# Mutating a nanobody at its interface with thioredoxin

The starting design was a 115-residue nanobody modelled against a patch of loops and helix on thioredoxin.

Target sequence: MKVTVQLFTAKWCGPCKIYKPLVRKLMKDSNAKFEEFDADEDDEAFRKLNVKNVPTLIVFNDGVQAASVIGAVRKAELLDKLGEWHVFDDS

Starting nanobody: EVQLVESGGGLVQAGESLRLSCAASGSIDSDYWVGWYRQPPGKQREGVAAIFSNGTTHYAESVKGRFAISKANAKNTVYLQMNSLRPEDTAVYYCKVLDRRATYWGQGTQVTVSS

The two are predicted to dock like this:
């Protein structure tokens, strides 16, 4: 199973300034593919995936969207959800 | 097809206020976000403020506390209230709408703030 994590943010988003480094740090402990998209540069990614708010994190299993987290959540909750979605599984 | 028309720009003195409007020719998709951008003379275009479909707003640090974005869905119009204007706010201001099919930009409205 191939896991991909996508994070959608904006440069002018206050919560994103704290959340972005948190997610990056957590993803360093994962073999999942990690992609970041910006609201000022990546309009088509936002449109294609119907991303309506920032920050938003989407998890894909084998190219199929499995889960999403809308808004910034606490580290403990984020770790729990990413684990539930196999983000930290060995590949 | 959506057309965006900005209005409300002009020449003002430092410390004064202006209210920009961005009127859409068609229905704006309320499930996406709308933003205001500006391009100062000789500089790259930069984000100023955005409002998302759930009403969440974001601001560039340089305008936080002075500018306010709002949306009137019944009028297909987004506003930018600009208070305590400074010479460095001088720019062409653009609105941007991200729709499910395309990205739309207005043609811009000039704001000039003299000291």
């Amino acid at each position: 199973m191939k896991v991909t994590v996508q994070l959608f943010t904006a440069k002018w988003c206050g919560p994103c300034k704290i959340y972005k480094p948190l997610v990056r740090k957590l993803m360093k402990d994962s073999n999942a593919k990690f992609e970041e998209f910006d609201a000022d540069e990546d309009d088509e990614a936002f449109r294609k995936l119907n991303v309506k708010n920032v920050p938003t994190l989407i998890v894909f299993n084998d190219g199929v969207q499995a889960a999403s987290v809308i808004g910034a959540v606490r580290k403990a909750e984020l770790l729990d959800k990413l684990g539930e979605w196999h983000v930290f599984d060995d590949s | 097809e959506v057309q965006l028309v900005e209005s409300g720009g002009g020449l003002v003195q430092a410390g004064e206020s202006l209210r920009l409007s961005c009127a859409a020719s068609g229905s704006i998709d309320s499930d996406y976000w709308v933003g205001w951008y500006r391009q100062p003379p000789g500089k790259q275009r930069e984000g100023v403020a955005a409002i998302f479909s759930n009403g969440t707003t974001h601001y560039a640090e340089s305008v936080k506390g002075r500018f306010a974005i709002s949306k009137a869905n019944a009028k297909n119009t987004v506003y930018l209230q600009m208070n305590s204007l400074r010479p460095e706010d001088t720019a062409v201001y653009y609105c941007k709408v991200l729709d499910r099919r395309a990205t739309y930009w207005g043609q811009g409205t000039q704001v000039t703030v003299s000291s």

None of these binders was made or assayed, so all structures and binding effects are predictions. Numbering is sequential along each chain, with no antibody scheme, and residues belong to the binder unless marked as the target's.

W33, A50, F52 and H58 gathered around target W12. Y37 hydrogen-bonded to target D40, while K96, L98 and T103 met target D43. Y32, T103 and the CDR3 backbone held target R47.

## D31→G/T56→S/Y59→H/L98→Y

D31 formed a salt bridge with target K52 and L98 rested against target D43, while T56 and Y59 grazed target N53 and W12, respectively. In silico, this mutant lowered affinity and was dropped. It could not be placed reliably, but a lost charge pair or crowding by tyrosine may have contributed.

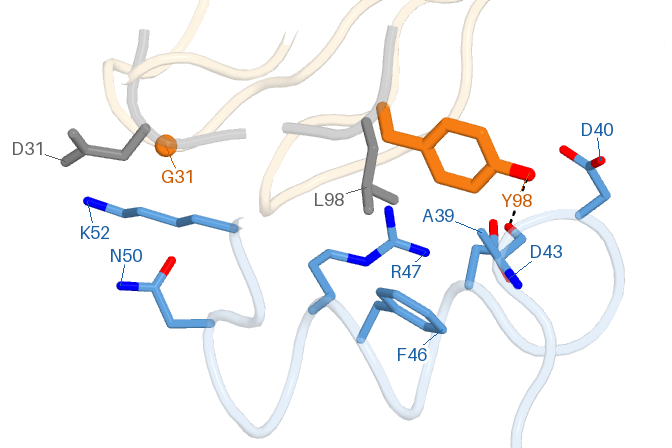
L98→Y and D31→G near target D43, R47 and K52, with old side chains gray, new ones orange and target residues blue. These views use one predicted model apiece and draw its polar contacts as dashes; the text goes by what most predictions agree on, which may be fewer bonds.

## D31→W/Y32→L/H58→W

Beside the D31 salt bridge, Y32 hydrogen-bonded to target R47 and N50, and H58 lay against target W12 and C13. The prediction was a probable impairment, so the parent sequence stayed. With no dependable binding geometry, the cause remained open.

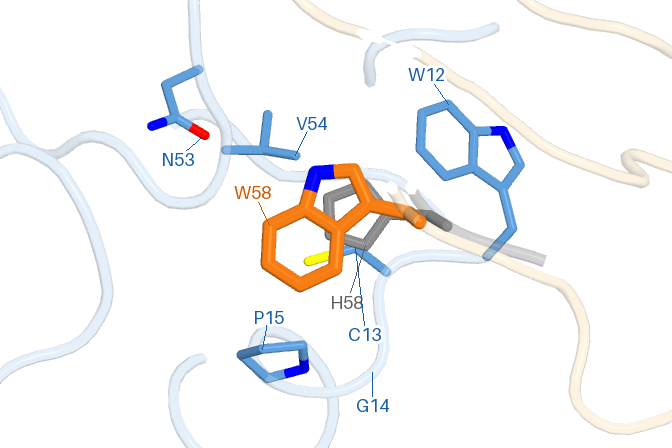
H58→W beside target W12, C13 and N53.

## L98→D/R100→Q/R101→T/T103→S

L98 touched target D43, T103 hydrogen-bonded to target D43 and R47, and both binder arginines skimmed target R47. Judged against the parent sequence, the mutant's predicted hold was far looser. Its placement was uncertain, though an aspartate at 98 could have repelled target D43.

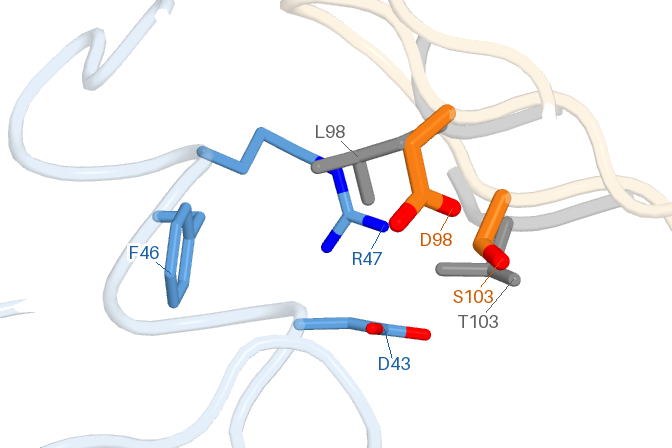
L98→D and T103→S, laid onto the earlier design's pose, near target D43, F46 and R47.

## W33→F/Y59→I/R101→E

W33 leaned on target W12 and A39, whereas Y59 only brushed target W12, and R101 target R47. The combination was favorable for predicted binding and became the parent sequence.

F33 kept just a faint contact with target A39, but H58 gained a hydrogen bond to target N53 and A60 reached target W12. A smaller ring may have let CDR2 settle closer, and glutamate may have suited the nearby positive charge. No mutation could be credited alone.

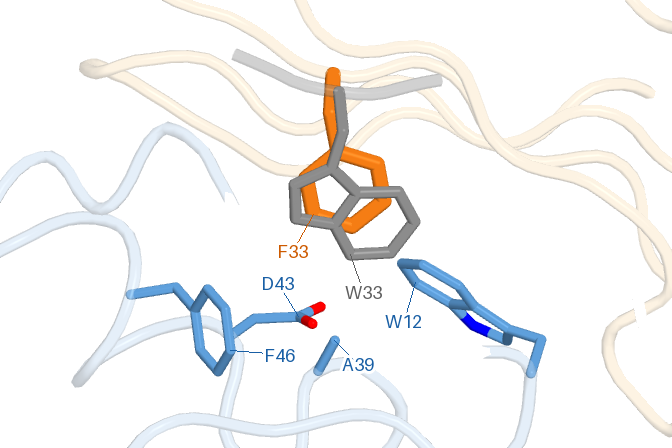
W33→F near target W12, A39 and F46.

## T56→I/I59→L/R100→L/T103→I

T103 hydrogen-bonded to target D43 and R47, and the other three residues sat at the rim. In silico, affinity fell sharply, and the mutant was discarded. No trustworthy complex emerged, but isoleucine lacks threonine's hydroxyl, making the loss of those bonds a plausible cause.

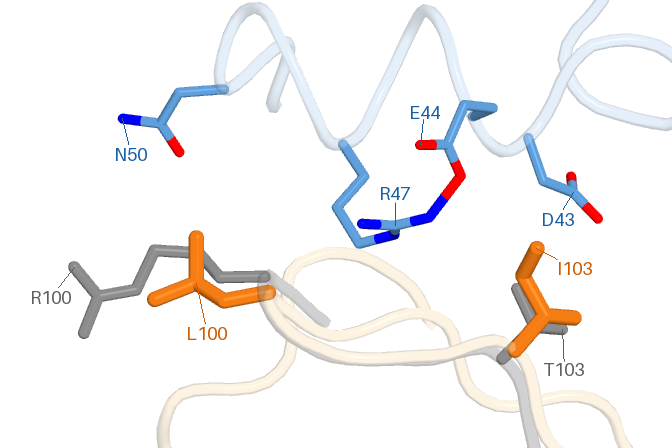
T103→I and R100→L near target D43, R47 and N50.

## L98→G

In this parent sequence, L98 lay across target D43 and R47. Modelling indicated a probable large impairment. Although the mutant's position was unresolved, this lone mutation showed that residue 98 mattered. Glycine presumably removed useful packing and loosened CDR3.

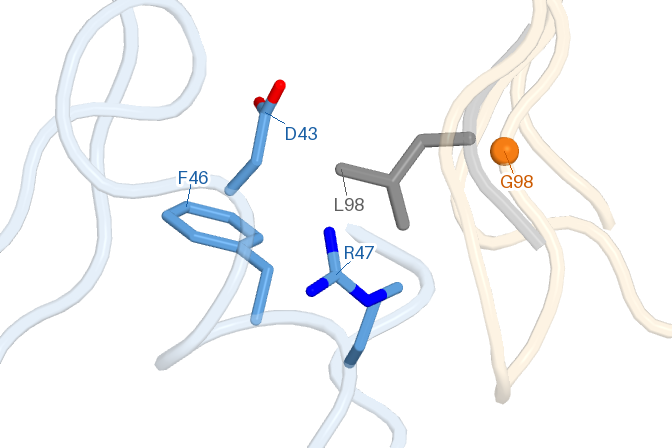
L98→G beside target D43, F46 and R47.

## Y32→I

By this stage, Y32 had no persistent contact with the target. The mutant's computed hold was far firmer than that of the parent sequence, which it replaced.

I32 settled against target R47, while L98 lost its contact there. F33 now reached target W12, and the A102 backbone regained a hydrogen bond to target R47. The compact, branched side chain probably fitted the arginine's hydrocarbon stem better than a long aromatic one.

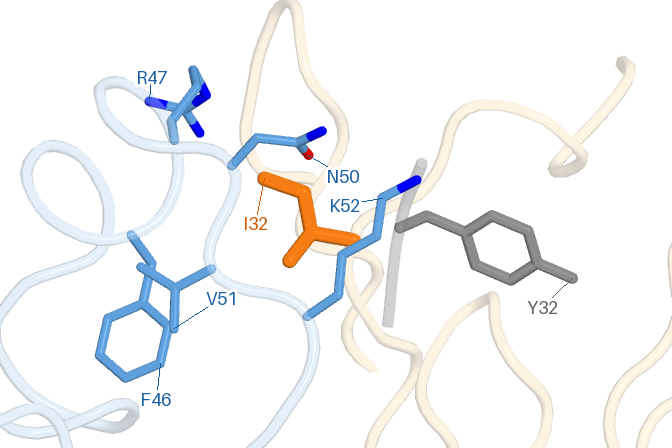
Y32→I near target F46, R47 and N50.

## F33→W/N54→D/E101→S

F33 contacted target W12 and A39, with N54 close to target K52 and E101 to target R47. These mutations were predicted to be unfavorable for binding and were not kept. W33 retained the same partners and T56 gained a hydrogen bond to target N53, so the contacts did not explain the decline.

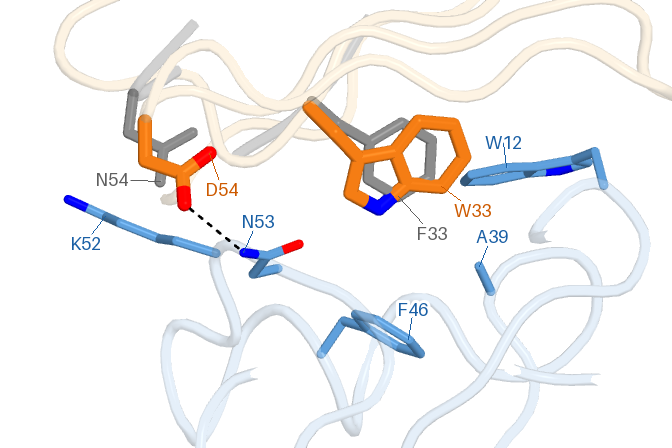
F33→W and N54→D near target W12, A39, K52 and N53.

## I32→Y/N54→D/A102→G

I32 and the A102 backbone engaged target R47, and N54 grazed target K52. In silico, this mutant greatly lowered affinity.

Y32 hydrogen-bonded to target N50 and D54 to target N53. However, the backbone bond at 102 disappeared, as did the H58 bond to target N53 and the A60 contact with target W12. The new polar contacts apparently could not compensate.

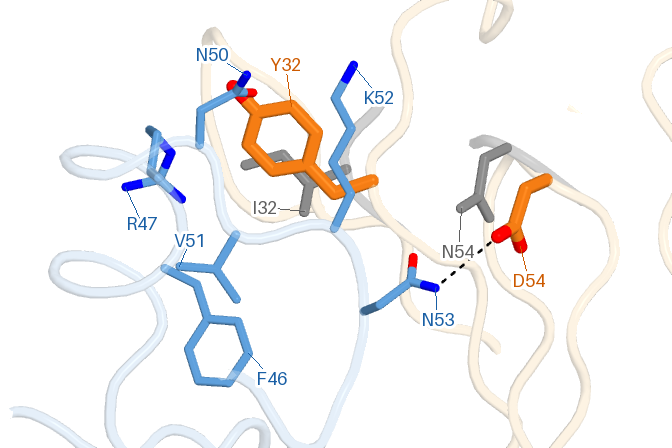
I32→Y and N54→D near target R47, N50, K52 and N53.

## I32→Y/H58→N/I59→Y/E101→R

I32 met target R47, and H58 touched target W12, C13 and V54 while bonding to target N53. I59 and E101 were peripheral. A severe impairment was the probable result, with no reliable pose. Undoing the beneficial isoleucine at 32 likely contributed.

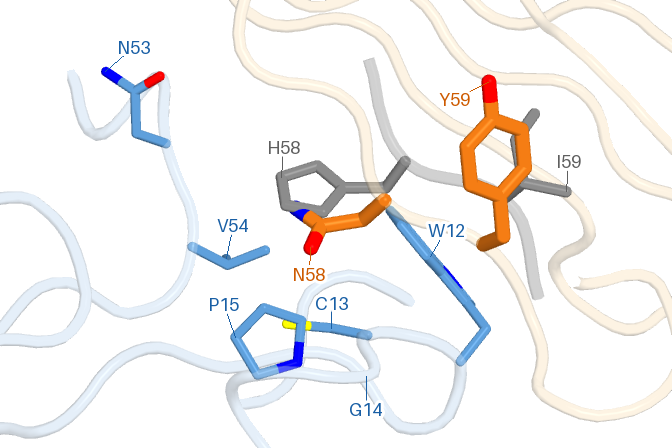
H58→N and I59→Y near target W12, C13 and N53.

## F52→L/S53→T/A102→L

F52 spanned target W12, K52, N53 and V54, S53 skimmed target K52, and the A102 backbone bonded to target R47. Relative to the parent sequence, the modelled hold was much looser.

L52 reached only target N53, and L102 lost the backbone bond. T53 pressed against target K52, but probably could not replace the broad coverage of the aromatic ring.

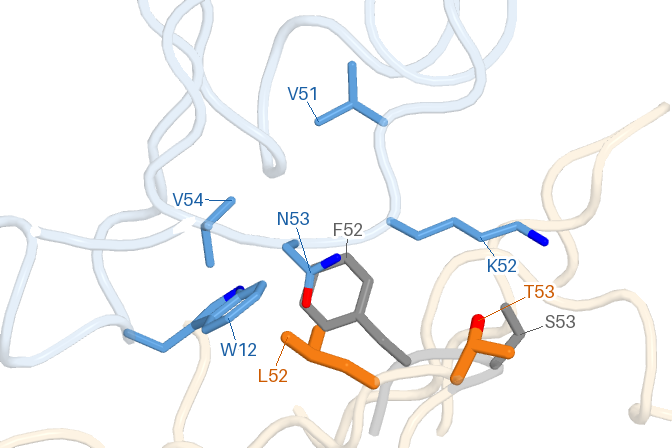
F52→L and S53→T near target W12, K52, N53 and V54.

## I32→T/F33→Y/S53→G/R100→L

I32 rested on target R47, F33 on target W12 and A39, and R100 on target N50, with S53 near target K52. The set was computed to be strongly unfavorable for binding. Its geometry was uncertain, though hydroxyls at 32 and 33 may have disturbed nonpolar packing.

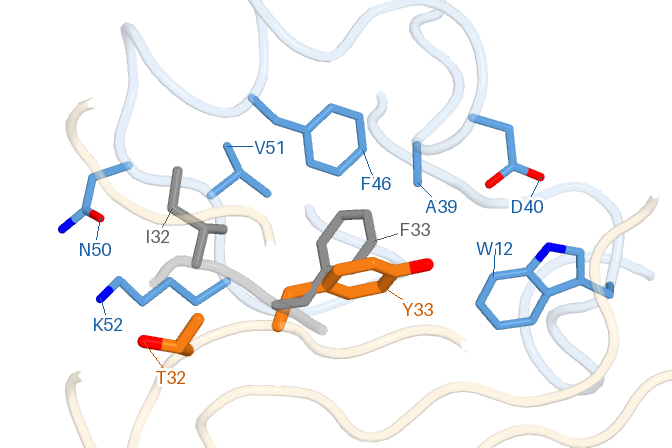
F33→Y and I32→T near target W12, A39 and F46.

## A50→Y/N54→E/E101→Q

A50 nestled against target W12, while N54 and E101 made only glancing contacts. In silico, affinity dropped steeply.

Y50 still touched target W12 and added a hydrogen bond to target D40. Yet F33 and F52 both lost target W12, and A102 lost its bond to target R47. The bulky tyrosine seemed to have displaced its neighbors.

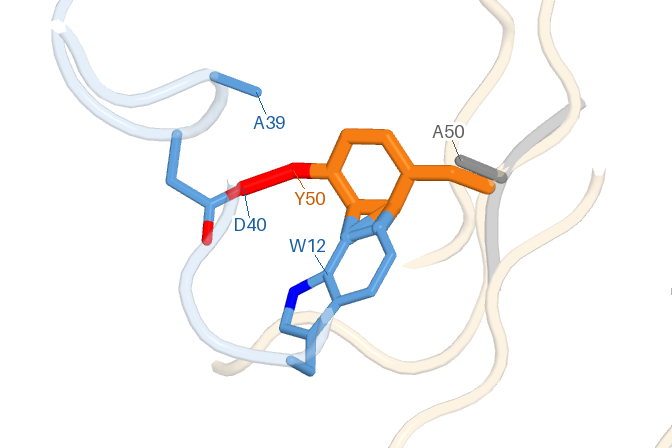
A50→Y beside target W12, A39 and D40.

## A50→I/F52→W/L98→N/D99→Y

A50 and F52 flanked target W12, L98 contacted target D43 and F46, and the D99 backbone bonded to target R47. The prediction was a probable major impairment. No convincing pose was found, but crowding around target W12 and a polar residue at 98 were both possible causes.

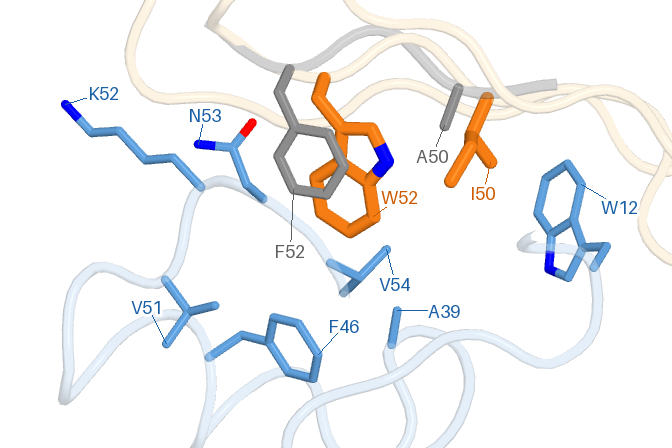
F52→W and A50→I near target W12, K52 and V54.

## S53→G/H58→N/I59→Y/R100→L

H58 linked target W12, C13, N53 and V54, R100 lay on target N50, and S53 and I59 were marginal. The mutant's expected hold was far looser than that of the parent sequence.

N58 kept only target W12 and C13, and F33 and A60 lost target W12. Although N54 and T56 picked up target N53, the pattern suggested that the histidine ring had helped seat this region.

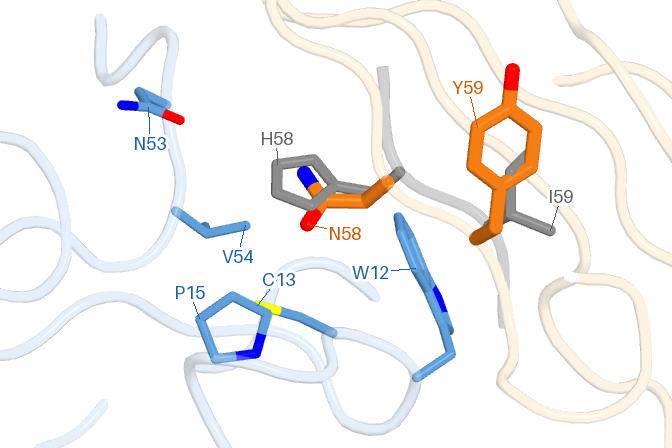
H58→N and I59→Y beside target W12, C13, N53 and V54.

## D31→Y/T56→A/I59→L/R100→L

D31 no longer had a stable partner, T56 grazed target N53, I59 brushed target W12, and R100 touched target N50. The mutant was favorable for predicted binding and became the parent sequence.

A56 fitted against target N53, and L100 kept target N50 while adding a backbone hydrogen bond to target R47. Y31 made no lasting contact, and L59 stayed peripheral. A closer fit at 56 and 100 may have helped, but R100→L had also appeared in losing mutants and was never isolated.

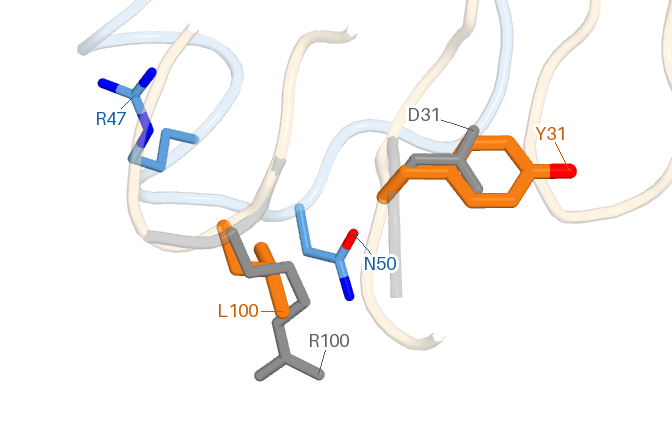
R100→L and D31→Y with target R47 and N50.

## I32→T/F52→I/K96→H

I32 met target R47, and F52 covered target W12 and K52 through V54. K96 formed a salt bridge with target D43 and bonded to the backbone of target A39. In silico, affinity was much lower, and the mutant was rejected. It could not be positioned with confidence, but the shorter, mostly neutral histidine was unlikely to preserve the salt bridge, and the other mutations probably weakened packing.

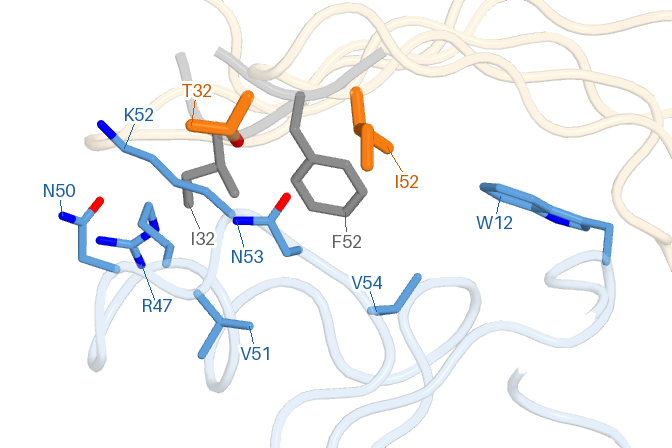
F52→I and I32→T near target W12, R47 and K52.

## The final design

The best design came from W33→F/Y59→I/R101→E, then Y32→I, then D31→Y/T56→A/I59→L/R100→L. Its predicted binding was far better than that of the starting design, and its interface was modelled with confidence.

Final nanobody: EVQLVESGGGLVQAGESLRLSCAASGSIDSYIFVGWYRQPPGKQREGVAAIFSNGATHLAESVKGRFAISKANAKNTVYLQMNSLRPEDTAVYYCKVLDLEATYWGQGTQVTVSS

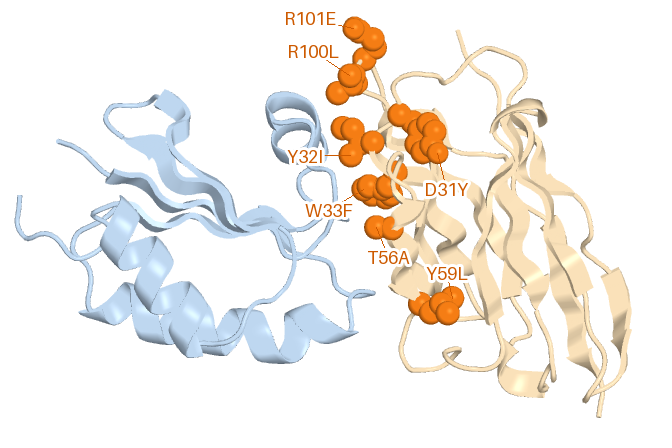
The whole final complex, with the target pale blue, the binder pale orange and side chains that differ from the start as orange spheres.

## What the predictions favored

Around target W12, the predictions favored phenylalanines at 33 and 52, a small alanine at 50, and histidine at 58, which also hydrogen-bonded to target N53 and V54. The target's acidic D40 and D43 suited hydrogen-bond donors and a positive charge, supplied by Y37, T103 and K96.

Along the target helix, aliphatic side chains were preferred, with I32 against target R47 and L98 against target D43 and F46. Only these two positions were tested by single mutations. Target R47 also took hydrogen bonds from T103 and the backbone at 99, 100 and 102, suggesting that CDR3 shape mattered.

The predictions disfavored tyrosine at 32 and glycine at 98. Less directly, combined mutations argued against enlarging residue 50, putting polar side chains at 32 or 98, or replacing F52, H58, K96 or T103. An added hydrogen bond did not rescue mutants that also lost packing around target W12.